Q: What chemical problem does this site on the flagellar protein FliT from Paraburkholderia phymatum pose?

A: It is a mostly helical surface where aromatic and aliphatic side chains lie among charged and polar ones. A binder has to cover the greasy parts without leaving polar groups unpaired. Every structure and binding verdict here comes from computation, not measurement.

Q: The target sequence is: MANDALTRAYGLTKELESVALQGDWTRAASLVEACSPLFRQLAPEQSAEALDMIREIHRINASVMQRAHASRDELAARQNEAISKIEAARQYQITGIMSARSR

The starting minibinder, our first parent sequence, is: MSEFEEYKEEFRELLRQLREARERAKELNPEQAEQFRKFDAAVLFQWLFAFARERGDRDAFLEILEELIEFLKESGIDVDEFKEEIEELLEELE

In silico complex, binder last:
Amino acid sequence: MANDALTRAYGLTKELESVALQGDWTRAASLVEACSPLFRQLAPEQSAEALDMIREIHRINASVMQRAHASRDELAARQNEAISKIEAARQYQITGIMSARSR
Amino acid sequence: MSEFEEYKEEFRELLRQLREARERAKELNPEQAEQFRKFDAAVLFQWLFAFARERGDRDAFLEILEELIEFLKESGIDVDEFKEEIEELLEELE
């Protein structure tokens, strides 16, 4: 394997797998963005060994996508709970403000 | 069966997962939603670049291109962000 760009992309993808387990999606996005230019550097034709590595990168990305689904669900639930508490409190305050409102 | 049919099914499954991800992101604050949007887009185009290199088939790429563009528009993703990458792939597959 003499393809430096693909080897680096694979290394970043392994790091992405670890970062996704930590739930650090800001860094996860940065890692995937770093892979894009490396894939653009690949020659049009690839060896069988390179194709195997590309397939492995796809499998890892699919697994990370599943963890991202779970993370989004968790974040949405926490945010909806927090928003509901804030909205309940604001309804009492807004009702008071609207009743005494002047321009 | 054919290698192309297997790759098309993987692409469509990826789009299905990304549509689900988009729906989940609607309840996130805008800053977090944008981070996941960038992640999702990067994964999608990484797959496309790899597909082009793996297949090297312009006709196969064109068949999935309409689905890709429709997905980007549905997702509110600026297609112009990726216009140069798409055109580059089309030129290399010619």

What happens with the binder edits A25I, L28Y, V43S and E88L?

A: A25 grazes the target's R72, L28 rests on its R72, L75 and A76, V43 lies against its V32 and M65, and E88 just reaches its R40. The mutant underperforms badly in silico, with no reliable bound arrangement. Crowding or lost hydrophobic contact could be responsible, but no single edit can be blamed.

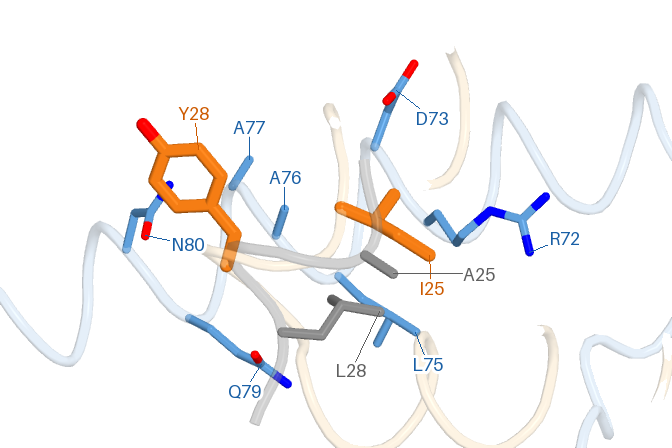
L28Y and A25I are overlaid on the parent's pose near target R72, L75 and A76, with old side chains gray, new ones orange and target residues blue. Each close-up shows one of several predicted models, with close polar atoms joined by dashes; the discussion ignores those that don't recur across predictions.

Q: What about E27L?

A: This loop glutamate only brushes the target's A76 and Q79. The edit is predicted to weaken binding, and the complex becomes uncertain. Such light contacts explain little, though an exposed loop may prefer a polar residue.

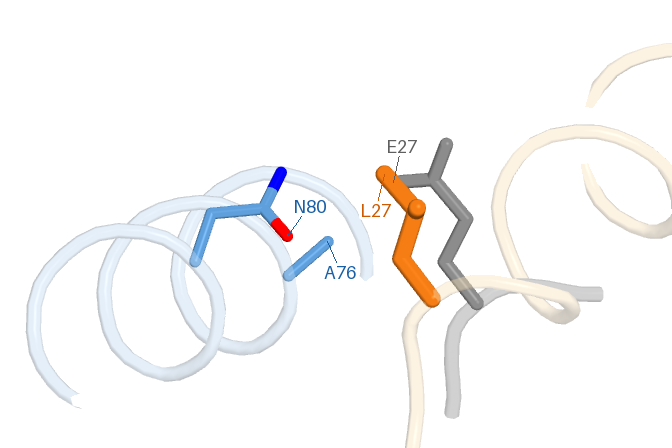
E27L is shown near target A76 and N80.

Q: And L18A, E27N, F36Y and R53K together?

A: L18 sits on the target's M65, E27 is marginal, and F36 lies against the target's W25, A68, R72 and L75. R53 hydrogen-bonds to the target backbone at R40 and L42. This mutant outperforms by a wide margin in silico and becomes the parent sequence.

Y36 keeps most of the ring's packing and adds a hydrogen bond to the target's S71, while K53 retains the backbone bond to R40. A18 and N27 make only faint contact, and the binder's A21 and A25 settle onto the target's H69 and R72. A smaller residue at 18 may let the first helix sit closer, but the credit belongs to the set.

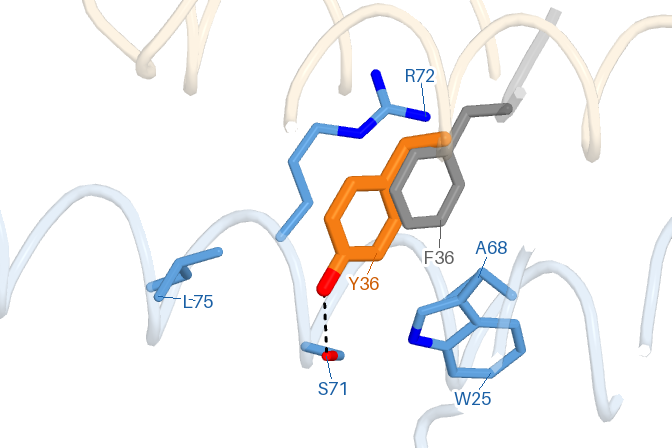
F36Y is shown among target W25, A68, S71, R72 and L75.

Q: How does A21L fare?

A: A21, in the binder's first helix, rests against the target's H69. Leucine is predicted to weaken binding sharply, leaving no trustworthy pose. There is probably room for a methyl group and little more.

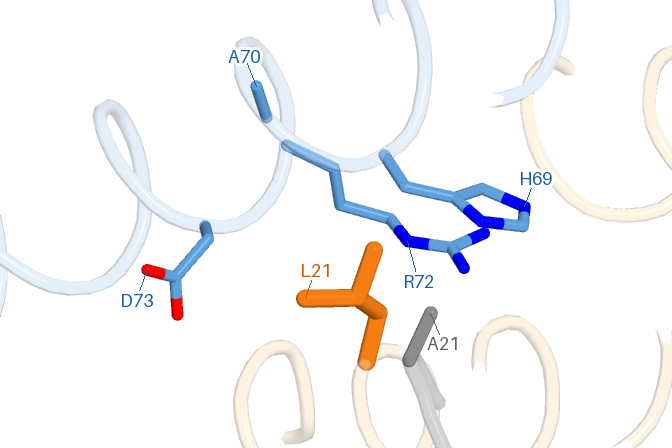
A21L is shown beside target H69, A70, R72 and D73.

Q: What does N29D do?

A: The loop residue N29 hydrogen-bonds to the target's Q79 through backbone. Predicted binding is essentially unchanged, and the parent sequence stays. Aspartate keeps the bond, presumably because it depends little on the side chain.

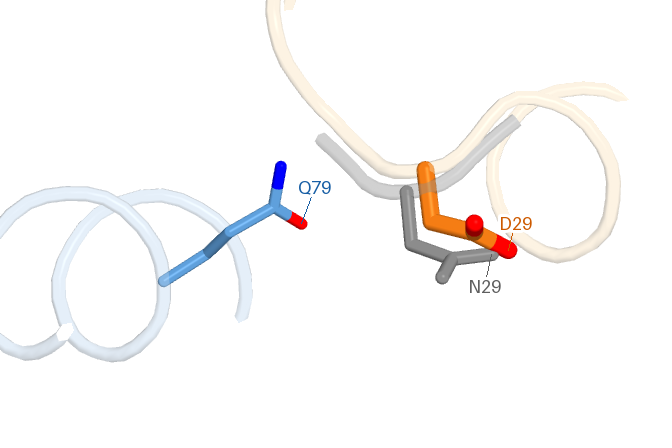
N29D is shown next to target Q79.

Q: And Q17I?

A: Q17, on the first helix, forms a hydrogen bond with the target's Q66. In silico the mutant underperforms severely and finds no dependable placement. Isoleucine cannot replace that bond, and its branching may also fit poorly.

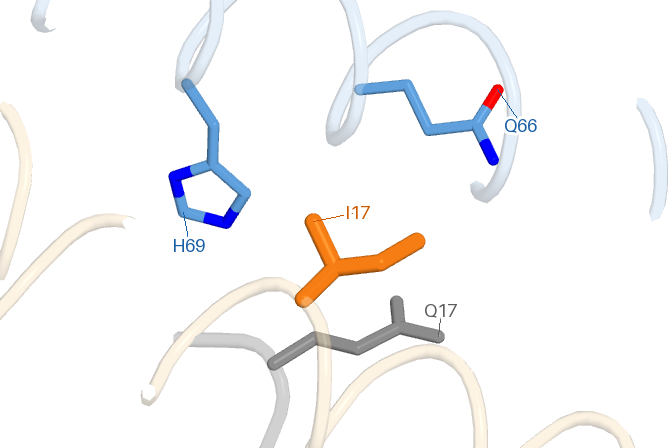
Q17I is shown near target Q66 and H69.

Q: What comes of A18G?

A: A18 lightly touches the target's M65 and H69. Glycine is predicted to weaken binding greatly, and the pose is no longer credible. Since so little contact is at stake, a likely cause is that glycine loosens the helix.

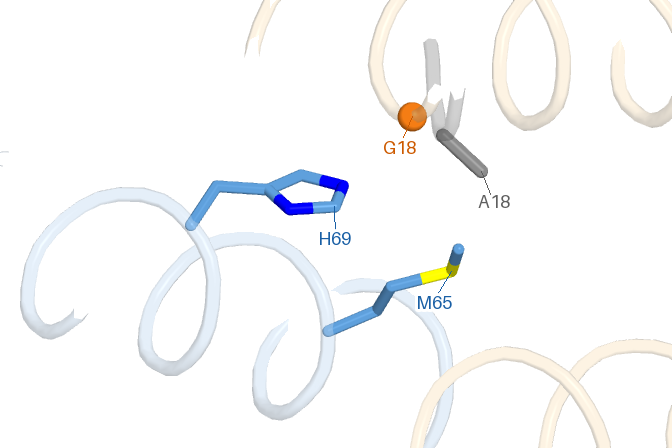
A18G is shown facing target M65 and H69.

Q: How about Y36W?

A: Y36, in the second helix, nestles among the target's W25, A68, S71 and R72 and hydrogen-bonds to S71. Tryptophan underperforms heavily in silico. It still meets W25, A68 and R72, gaining a backbone hydrogen bond with the last, but loses S71. The binder's Q46 also loses its bond to the target's N61, and F39 and A42 shed contacts, suggesting that the larger ring displaces the helix.

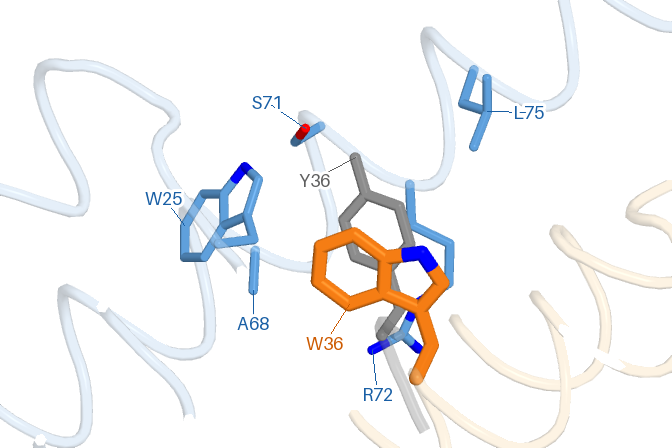
Y36W is shown among target W25, A68, S71, R72 and L75.

Q: What about E10A, L28K, Q35N and Y36F combined?

A: E10 forms a salt bridge with the target's R55, L28 covers its R72, L75 and A76, Q35 skims its T26, and Y36 bonds to its S71. The combination is predicted to weaken binding drastically, with no convincing complex. Losing the salt bridge or placing lysine near R72 might hurt, but the effects cannot be separated.

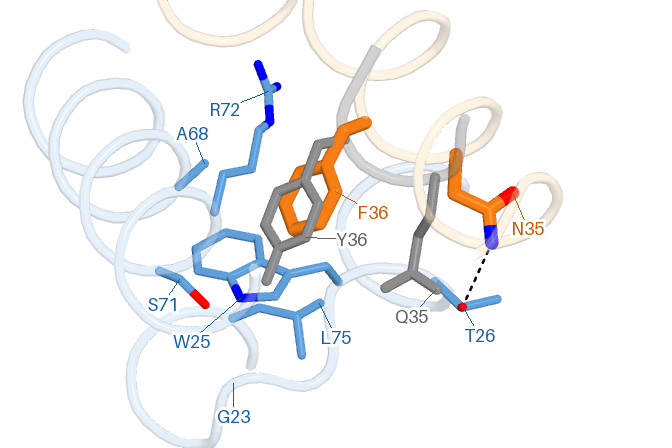
Y36F and Q35N are shown near target W25, T26, S71 and R72.

Q: And E10K, Q32M, V43R and F49N?

A: E10 pairs with the target's R55, and Q32 touches its L75 and bonds to its Q79. V43 contacts the target's V32 and M65, and F49 its S36 and R40. The mutant underperforms by far in silico, and its position is unresolved. Lysine facing R55 and arginine on a hydrophobic patch are both plausible causes, though neither is isolated.

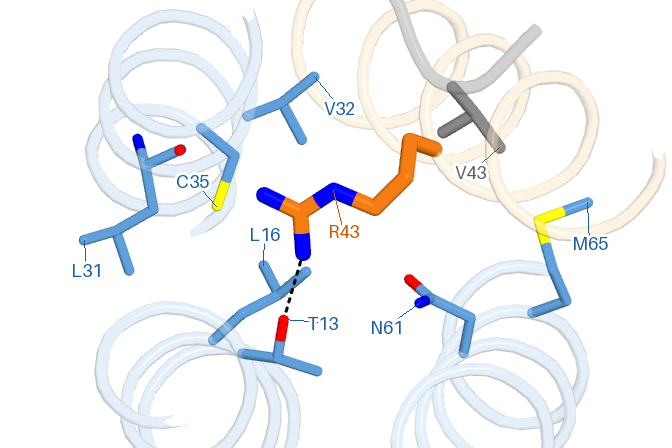
V43R is shown near target L16, V32, N61 and M65.

Q: What does N29Y change?

A: N29 has its backbone bond to the target's Q79. The mutant performs on a par with the parent sequence in silico and is not kept. Tyrosine preserves the bond and leans on Q79, again suggesting that the side chain matters little.

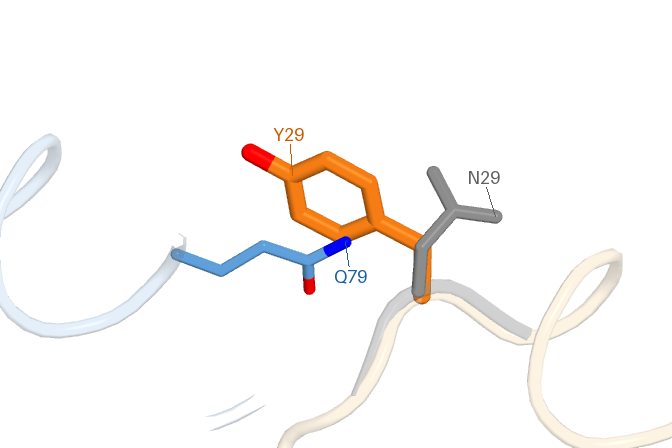
N29Y is shown next to target Q79.

Q: And F49Q?

A: F49, in the second helix, lies across the target's S36 and R40. Glutamine is predicted to strengthen binding, so this becomes the parent sequence. Q49 hydrogen-bonds to both the side chain and backbone of the target's S36 and contacts its F39. The binder's K53 shifts from R40 to L42 on the target, and E54 gains a salt bridge with the target's R55. An amide seems to suit this partly polar spot better than a phenyl ring.

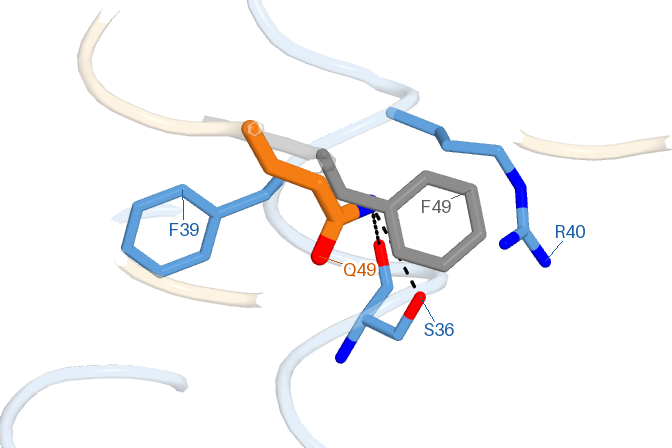
F49Q is shown with target S36, F39 and R40.

Q: What happens with K53E?

A: K53 rests on the target's loop residue L42 and hydrogen-bonds to its backbone. Reversing the charge is predicted to weaken binding substantially. E53 scarcely reaches the target's F39 and R40, and the salt bridges from the binder's E54 and E85 to the target's R55 and R40 disappear. Unlike lysine or arginine, glutamate cannot donate a hydrogen bond to a backbone carbonyl, which probably matters here.

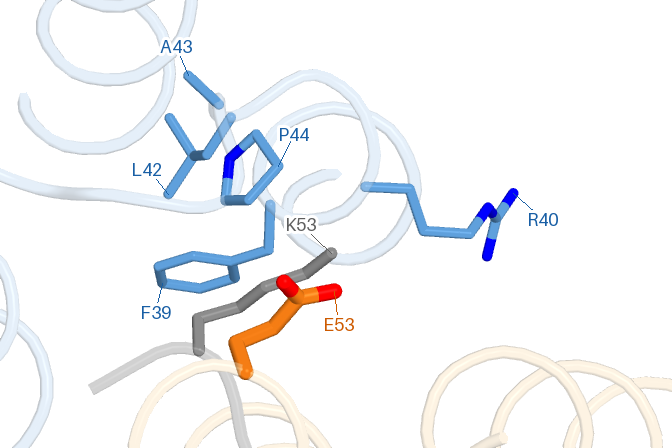
K53E is shown near target F39, R40 and L42.

Q: How does A25V do?

A: The binder's A25 sits against the target's R72. Valine underperforms dramatically in silico and yields no reliable pose. The gap is probably too tight for a branched side chain, consistent with the earlier mutant containing A25I.

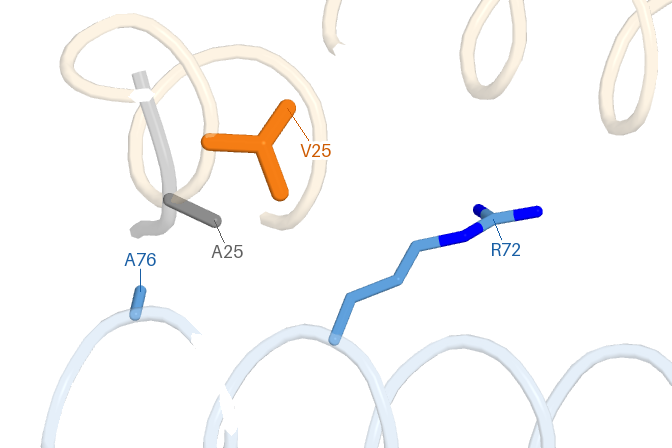
A25V is shown beside target R72 and A76.

Q: What about Y36F, A42V, Q49M and E85V together?

A: Y36 hydrogen-bonds to the target's W25 and S71, A42 touches its V32, Q49 bonds to its S36, and E85 pairs with its R40. Predicted binding hardly moves, and the parent sequence is retained. Those polar links vanish, but F36 also reaches the target's L75, V42 adds its E33, and M49 lies on its F39. Packing may offset the losses, so the tyrosine hydroxyl appears dispensable in this setting.

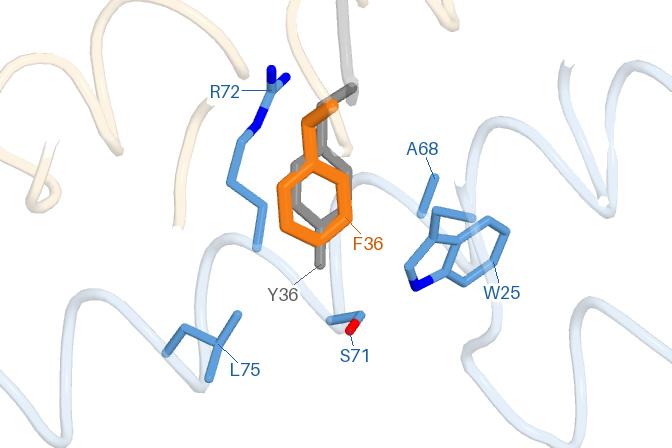
Y36F is shown among target W25, A68, S71, R72 and L75.

Q: And Q35P?

A: Q35, early in the second helix, contacts the target's W25. The mutant outperforms in silico and becomes the parent sequence. P35 still rests on W25, while the binder's N27 gains a backbone hydrogen bond with the target's Q79 and Q32 loses its bond there. The contacts do not clearly explain the gain; proline may stiffen the start of the helix.

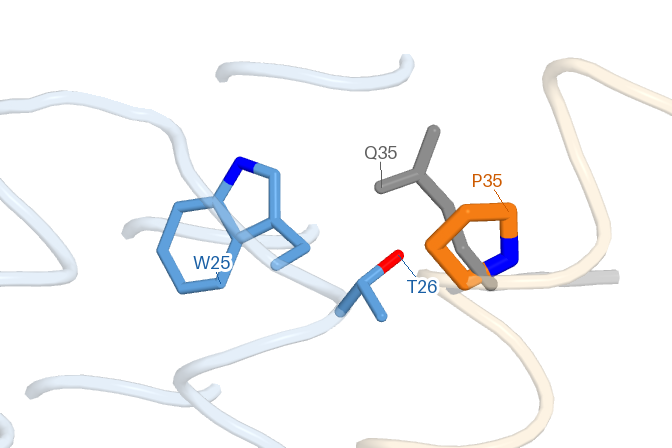
Q35P is shown beside target W25 and T26.

Q: What does L62R do?

A: L62, in the binder's third helix, has no lasting contact with the target. The edit leaves predicted binding about level and is not carried forward. Arginine makes no lasting contact either, which likely explains the indifference.

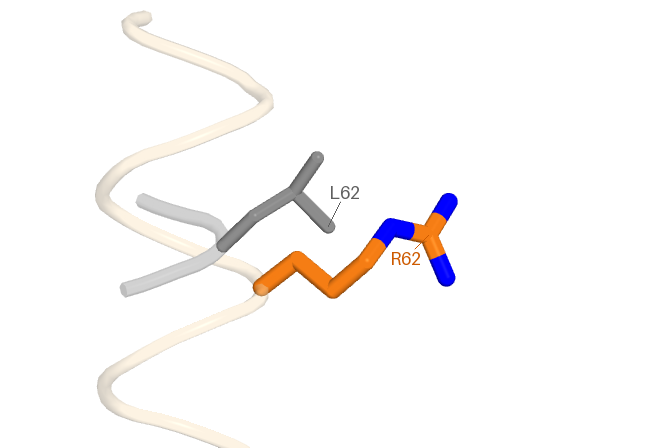
L62R is shown with no target residue close enough to draw.

Q: Which design is best overall?

A: The one carrying L18A, E27N, Q35P, F36Y, F49Q and R53K, which far outperforms the start in silico and has a confidently predicted interface.

Its sequence is: MSEFEEYKEEFRELLRQAREARERAKNLNPEQAEPYRKFDAAVLFQWLQAFAKERGDRDAFLEILEELIEFLKESGIDVDEFKEEIEELLEELE

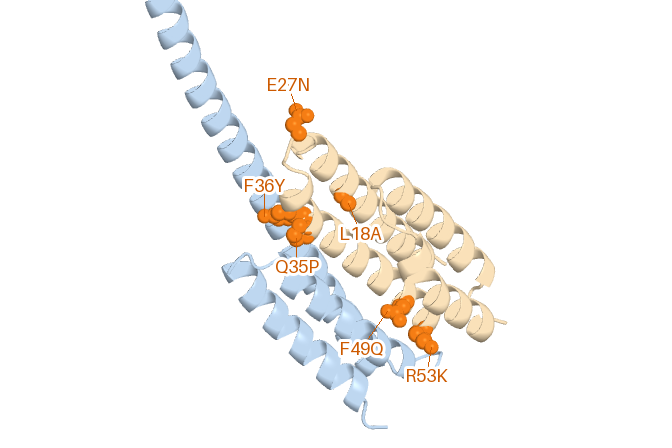
The final complex has the target in pale blue, the binder in pale orange and side chains changed from the start as orange spheres.

Q: What does this target want from a binder?

A: The predictions favor a hydrophobic center on the binder's second helix, with F39 and V43 covering the target's V32 and M65, and tyrosine or phenylalanine at 36 against its W25, A68 and R72. Proline suits 35, and the first helix does well with alanine at 18, 21 and 25.

Around that center, they favor polar partners: Q17 for the target's Q66, Q49 for its S36, and a positive hydrogen-bond donor at 53 for its backbone near L42. The modelled complex also pairs the binder's R24, D40 and E54 with the target's D73, R72 and R55, respectively. Binder positions 29 and 62 look tolerant.

The predictions argue against larger side chains at 21 and 25, glycine at 18, tryptophan at 36, glutamate at 53, isoleucine at 17 and leucine at 27.